Designing an antibody Fv against a bacterial OB-fold protein

The starting design is an antibody Fv set against a mostly loop-built surface of a bacterial nucleic acid binding OB-fold protein of the tRNA/helicase type. Structures and outcomes alike come from prediction, with nothing measured.

Target: MSTTVTGTIQRSDMGAGAWALTADDGTTYELHNAPKELLQPGKKVKVTGQIREDVMTIAMIGPVLEVRSFEPVSD

Starting design: VH: EVQLQQSGPELEKPGASVKISCKASGYTSTNSLMNWVKQSNGKSLEWIGNIDPESGGTSYNQKFKGRATLTVDKSSSTAYMQLKSLTSEDSAVYYCARYELGDTLRVYWGQGTTLTVSS VL: DIQMTQSPASLSASVGETVTITCRASKNILKLLAWYQQKQGKSPQLLVYNAKKLAEGVPSRFSGSGSGTQFSLKINSLQPEDFGSYYCQHFAQQPLTFGGGTKLEIK

Numbering is sequential along each chain; binder residues are marked VH or VL, and unmarked ones are the target's. The Fv sits mainly on the loop from Glu53 to Pro63. VH Leu33, VH Tyr99, VL Phe91 and VL Leu96 surround Met60, while VH Leu101 and VH Leu105 cover Met56 to Ile58. VL Lys31, VL Asn50 and VL Gln94 hydrogen-bond to this loop's backbone, and VH Asp52 and VH Ser55 to that of a second loop, Asp13 to Gly15. This design is the current lead to begin with.

1. VH Asn31→Tyr + VH Ser59→His. The asparagine rests on Ile58, and the serine grazes Met14. Compared with the current lead, this design shows a large loss of predicted affinity. No reliable pose emerges; both replacements are bulkier and may crowd the interface.

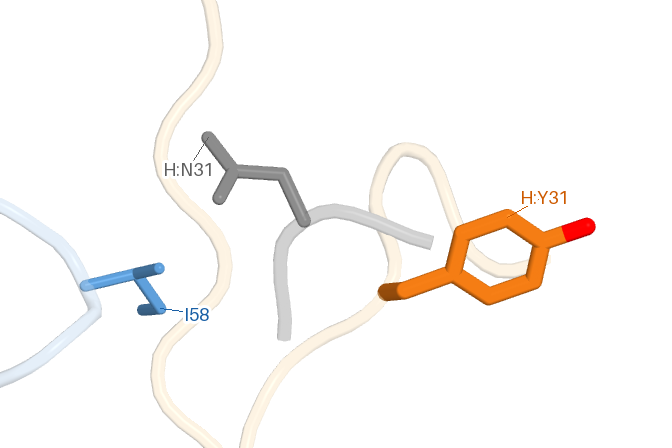
VH Asn31→Tyr beside Ile58, overlaid on the earlier pose, with the old side chain gray, the new one orange and target residues blue. These views use one predicted model apiece and draw its polar contacts as dashes; the description keeps to bonds found in a majority of the models.

2. VL Leu32→Phe + VL Gln94→Lys. The leucine lies against Met56 and Pro63, and the glutamine bonds to the Met60 backbone. Predicted association is strongly disfavored relative to the current lead. The model cannot settle on a placement, perhaps because the ring is too large or lysine cannot reproduce the amide's bond.

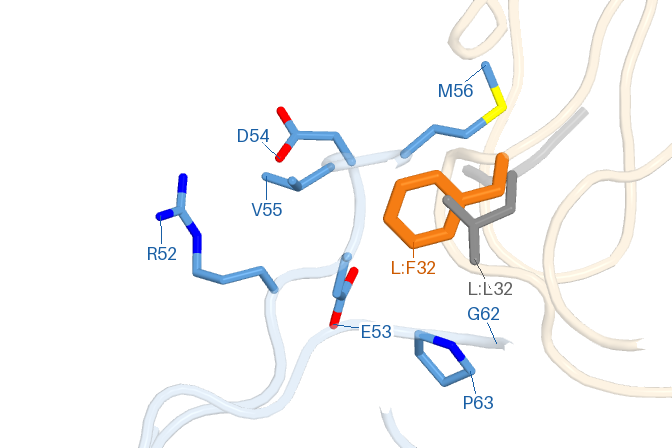
VL Leu32→Phe near Met56 and Pro63, overlaid on the earlier pose.

3. VH Tyr99→Phe + VL Leu32→Tyr. The tyrosine contacts Met60, and the leucine Met56 and Pro63. In short, binding is likely much worse. The pose is uncertain. A second ring at VL 32 suggests limited room there, though the lost VH hydroxyl could also matter.

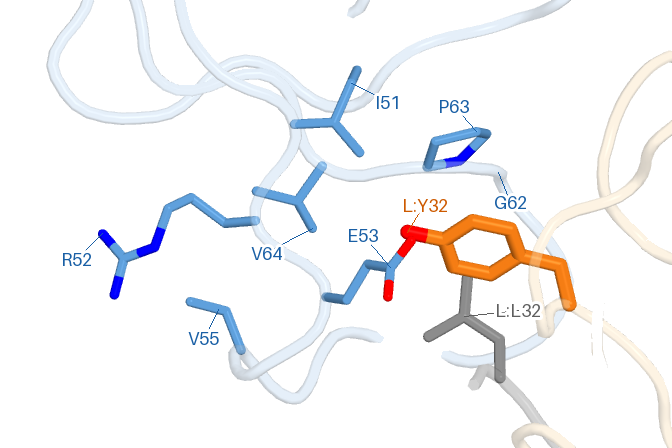
VL Leu32→Tyr near Glu53, Val55 and Pro63.

4. VL Leu30→Lys + VL Asn50→Arg. The leucine leans on Glu53 and Pro63, and the asparagine bonds to the Asp54 backbone. Once these changes are made, the modelled interaction is badly undermined. There is no dependable pose. Positive charges look attractive beside two acidic residues, but may not repay the loss of close packing and a backbone bond.

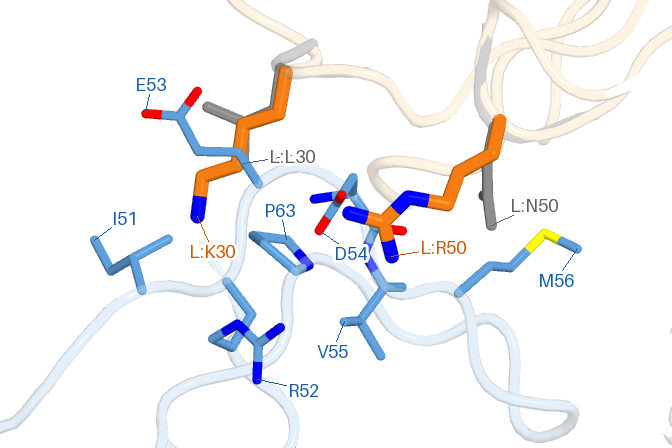
VL Asn50→Arg and VL Leu30→Lys around Glu53, Asp54 and Pro63, overlaid on the earlier pose.

5. VH Asn50→Asp + VH Glu100→Val. The asparagine only brushes Met14 and Met60, and the glutamate Ile58. With this pair, the binder is predicted to hold the target far less firmly. No clear pose results, and such marginal contacts do not explain why. A charge beside two methionines is one possible cost.

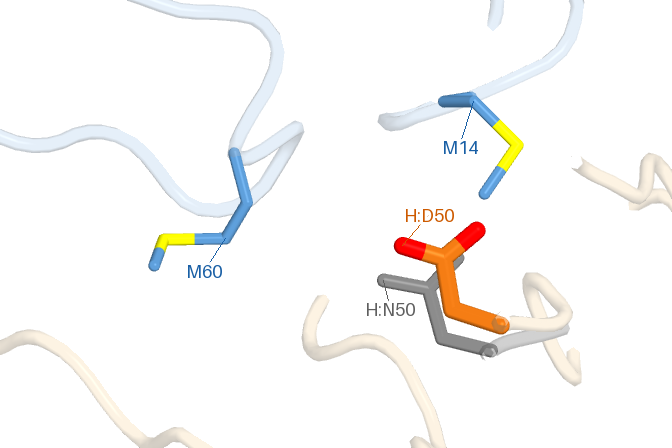
VH Asn50→Asp near Met14 and Met60.

6. VH Asn31→Asp + VL Leu32→Pro. The old residues touch Ile58 and the Met56–Pro63 patch, respectively. The binder is expected to grip much more loosely than the current lead. Its placement is unresolved. Proline could distort CDR-L1, and aspartate would put charge against a hydrophobic side chain.

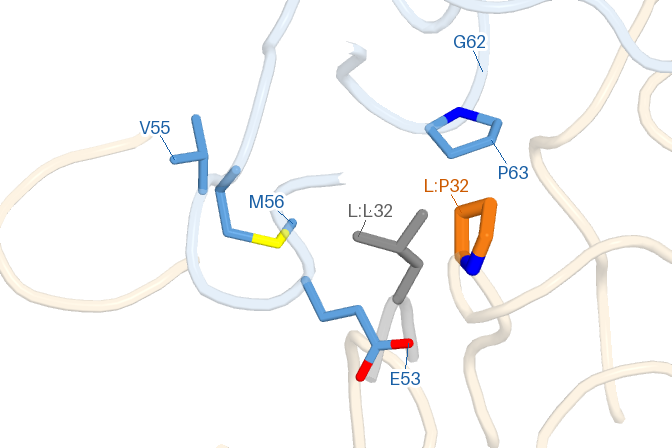
VL Leu32→Pro near Val55, Met56 and Pro63.

7. VH Leu33→Asn + VH Tyr99→Arg. The leucine spans Met14, Ile58 and Met60, and the tyrosine also meets Met60. Against the current lead, predicted affinity falls sharply. No trustworthy pose is found, plausibly because two neighbors of Met60 become more polar at once.

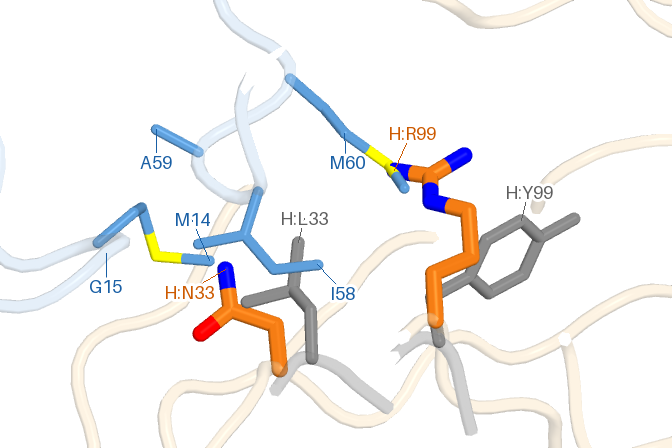
VH Leu33→Asn and VH Tyr99→Arg around Ile58 and Met60, overlaid on the earlier pose.

8. VH Ser32→Met + VH Asp52→Thr. The serine skims Ile58; the aspartate contacts Met14 and bonds to the Gly15 backbone. Predicted association is favored over the current lead, and both changes carry forward. VH Thr52 keeps the bond and packs against Gly15 instead of Met14, while VH Met32 still only skims Ile58. VH Leu33 loses Met14, and VL Asn50 adds packing on Asp54. A neutral hydroxyl may suit a loop bearing Asp13 better than a carboxylate does, but neither change is tested alone.

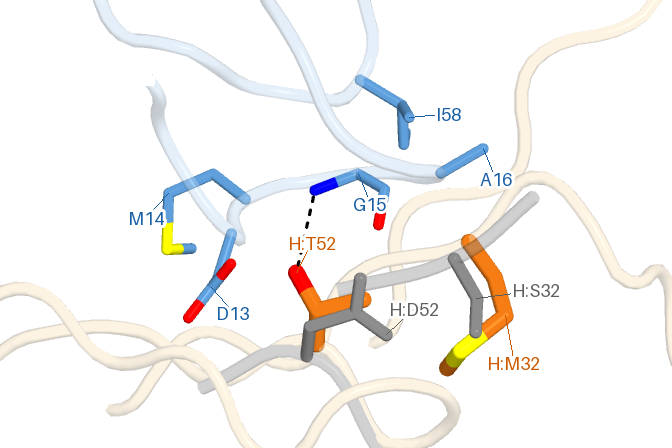
VH Asp52→Thr and VH Ser32→Met with Met14, Gly15 and Ile58.

9. VH Thr52→Asp + VL Phe91→Leu. The threonine bonds to and rests on Gly15, and the phenylalanine bridges Met56 and Met60. The short version is likely worse binding. VH Asp52 keeps only the bond, and VL Leu91 reaches only Met56. VL Lys31 also loses its Asp54 packing, and VL Gln94 its Met60 bond. Thinner packing at either changed site could be responsible.

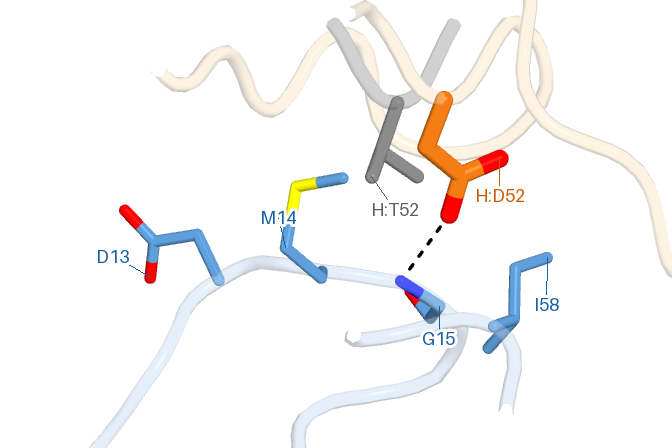
VH Thr52→Asp beside Asp13, Met14 and Gly15.

10. VH Asn31→Ile + VL Asn50→Leu. The first asparagine touches Ile58; the second packs on Asp54 and bonds to its backbone. The computed interaction is weakened. VH Ile31 still meets Ile58, but VL Leu50, unable to make a side-chain hydrogen bond, moves to Met56. VL Lys31 loses Glu53 and Asp54, and VL Gln94 its Met60 bond, suggesting that the VL amide helps keep the loop in register.

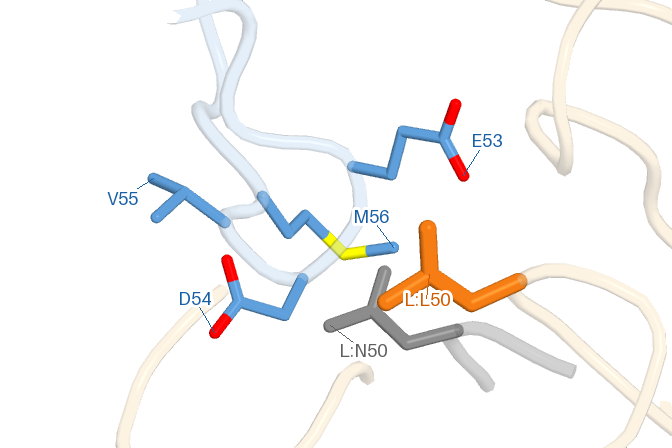
VL Asn50→Leu beside Asp54 and Met56.

11. VH Leu33→Asn. The leucine now contacts Ile58 and Met60. With this change alone, the binder is predicted to hold on much less firmly. The model finds no convincing pose. In this background, the leucine's hydrophobic packing seems hard to spare.

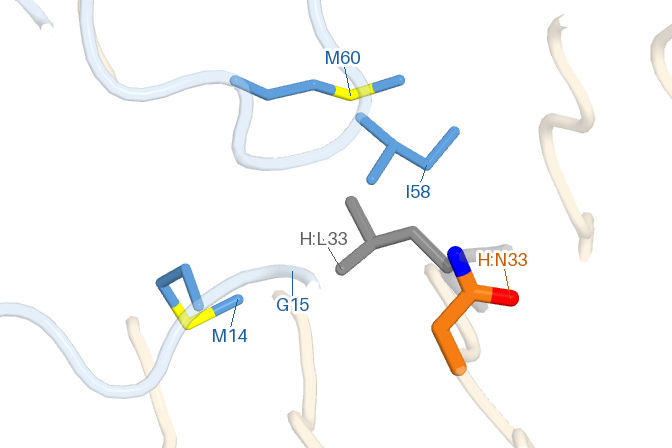
VH Leu33→Asn near Ile58 and Met60, overlaid on the earlier pose.

12. VH Ser59→Ala + VL Leu30→Arg. The serine just reaches Met14, and the leucine lies on Glu53 and Pro63. The expected grip is far looser than the current lead's. The pose is again uncertain. Both basic replacements at VL 30 have fared poorly, hinting that hydrophobic packing matters there, although each came with another change.

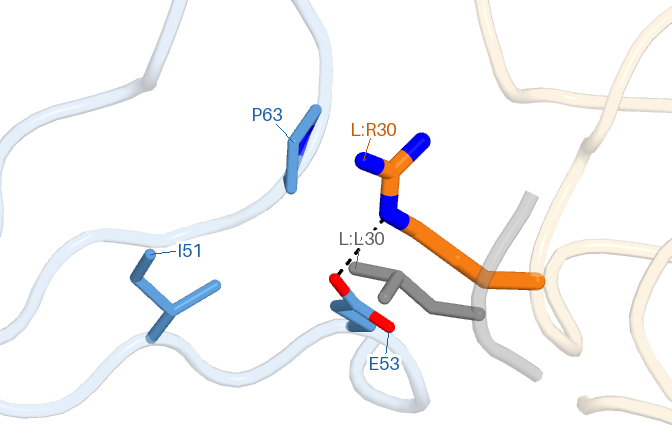
VL Leu30→Arg near Ile51, Glu53 and Pro63.

13. VH Leu101→Pro. The leucine sits against Thr57. Relative to the current lead, the design shows a steep drop in predicted affinity. It has no well-defined placement. Proline shortens the side chain and restricts the backbone, which may reshape CDR-H3.

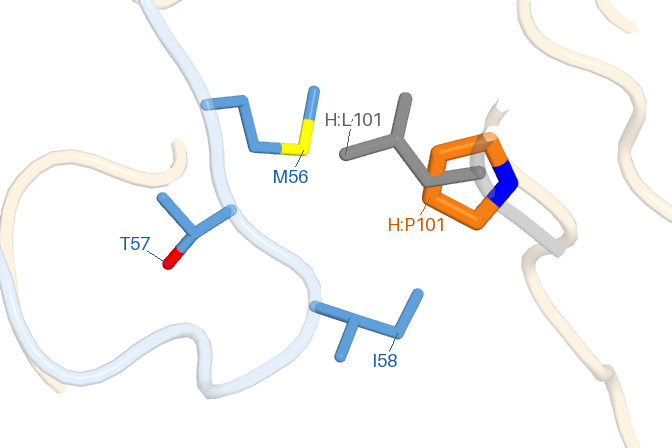
VH Leu101→Pro near Met56, Thr57 and Ile58, overlaid on the earlier pose.

14. VL Ala92→Phe. The alanine scarcely reaches Gly62 and Pro63. Modelled association is favored, making this design the current lead. The ring packs against Pro63 and Thr27, a strand residue. It appears to fill space left open by the methyl group, and aromatic rings generally sit well against proline.

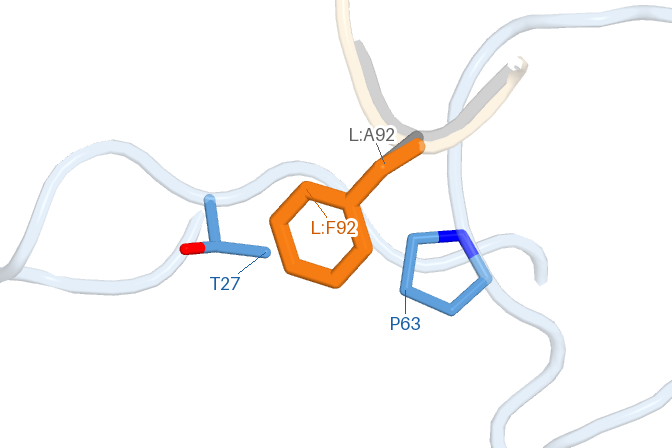
VL Ala92→Phe with Thr27 and Pro63.

15. VH Met32→Ser + VH Leu33→Asn. The methionine grazes Ile58, and the leucine contacts Ile58 and Met60. In brief, binding is likely better, and both changes are kept. VH Ser32 remains marginal, while VH Asn33 preserves both contacts and adds a hydrogen bond to the Ile58 backbone. The same asparagine fared very poorly in designs 7 and 11, so context evidently matters. VH Ser32 was already present in design 7 and cannot suffice alone; together with VH Thr52 or VL Phe92, it may allow a pose in which the amide finds its partner.

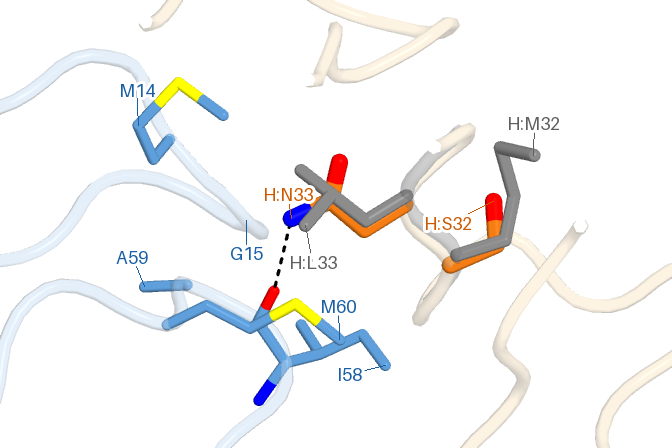
VH Leu33→Asn and VH Met32→Ser with Ile58, Ala59 and Met60.

16. VH Leu101→Phe. The leucine now covers Thr57 and Ile58. Once it is replaced, the predicted interaction weakens. The ring keeps both contacts and adds Met56 and Met60, but VL Asn50 loses a bond to the Met56 backbone. The extra bulk may nudge the loop out of its preferred position.

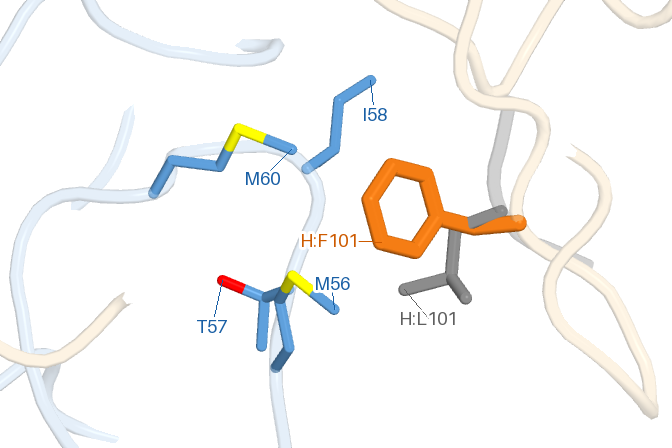
VH Leu101→Phe among Met56, Thr57, Ile58 and Met60.

17. VH Tyr99→Trp. The tyrosine rests on Met60. With tryptophan, the binder is predicted to hold the target less firmly. The indole touches Met56 as well as Met60, so the contacts do not explain the decline; a poorer fit for the larger ring is possible.

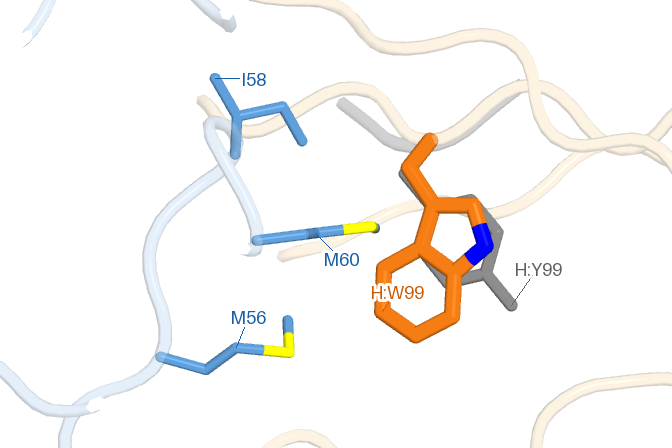
VH Tyr99→Trp near Met56, Ile58 and Met60.

The best design overall is design 15, with a confidently modelled interface and far better predicted binding than the start. Its net changes are VH Leu33→Asn + VH Asp52→Thr + VL Ala92→Phe, since VH 32 has returned to serine.

Final design: VH: EVQLQQSGPELEKPGASVKISCKASGYTSTNSNMNWVKQSNGKSLEWIGNITPESGGTSYNQKFKGRATLTVDKSSSTAYMQLKSLTSEDSAVYYCARYELGDTLRVYWGQGTTLTVSS VL: DIQMTQSPASLSASVGETVTITCRASKNILKLLAWYQQKQGKSPQLLVYNAKKLAEGVPSRFSGSGSGTQFSLKINSLQPEDFGSYYCQHFFQQPLTFGGGTKLEIK

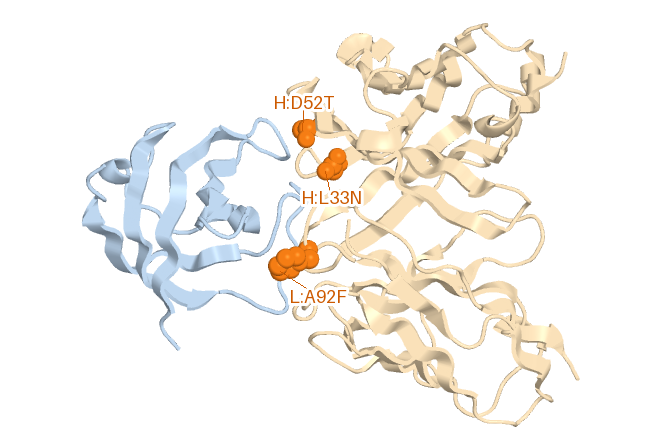
The final complex, with the target pale blue, the binder pale orange and side chains that differ from the start as orange spheres.

The predictions favor a binder that encloses the target's exposed methionines with well-sized hydrophobic side chains. VH Tyr99, VL Phe91 and VL Leu96 do this for Met60, and VH Leu105 and VL Phe91 for Met56. Leucine suits VH 101, against Thr57 and Ile58. Around Pro63, the preference is for leucines at VL 30 and VL 32 and phenylalanine at VL 92, the only change to improve the prediction by itself.

The polar contacts they favor are to the target's backbone, mostly from neutral side chains: VH Thr52 to Gly15, VH Ser55 to Asp13, VL Asn50 to Asp54 and Met56, and VL Gln94 to Met60. VL Lys31 pairs its own backbone with that of Glu53. VH Asn33 adds a bond to Ile58, but is favored only alongside VH Ser32, VH Thr52 and VL Phe92.

The predictions argue against proline or phenylalanine at VH 101 and tryptophan at VH 99. Less certainly, because these changes came in pairs, they discourage rings or proline at VL 32, basic residues at VL 30, and giving up VL Asn50 or VL Phe91. Added bulk is favored where there seems to be room for it, and more contacts alone do not mean better predicted binding.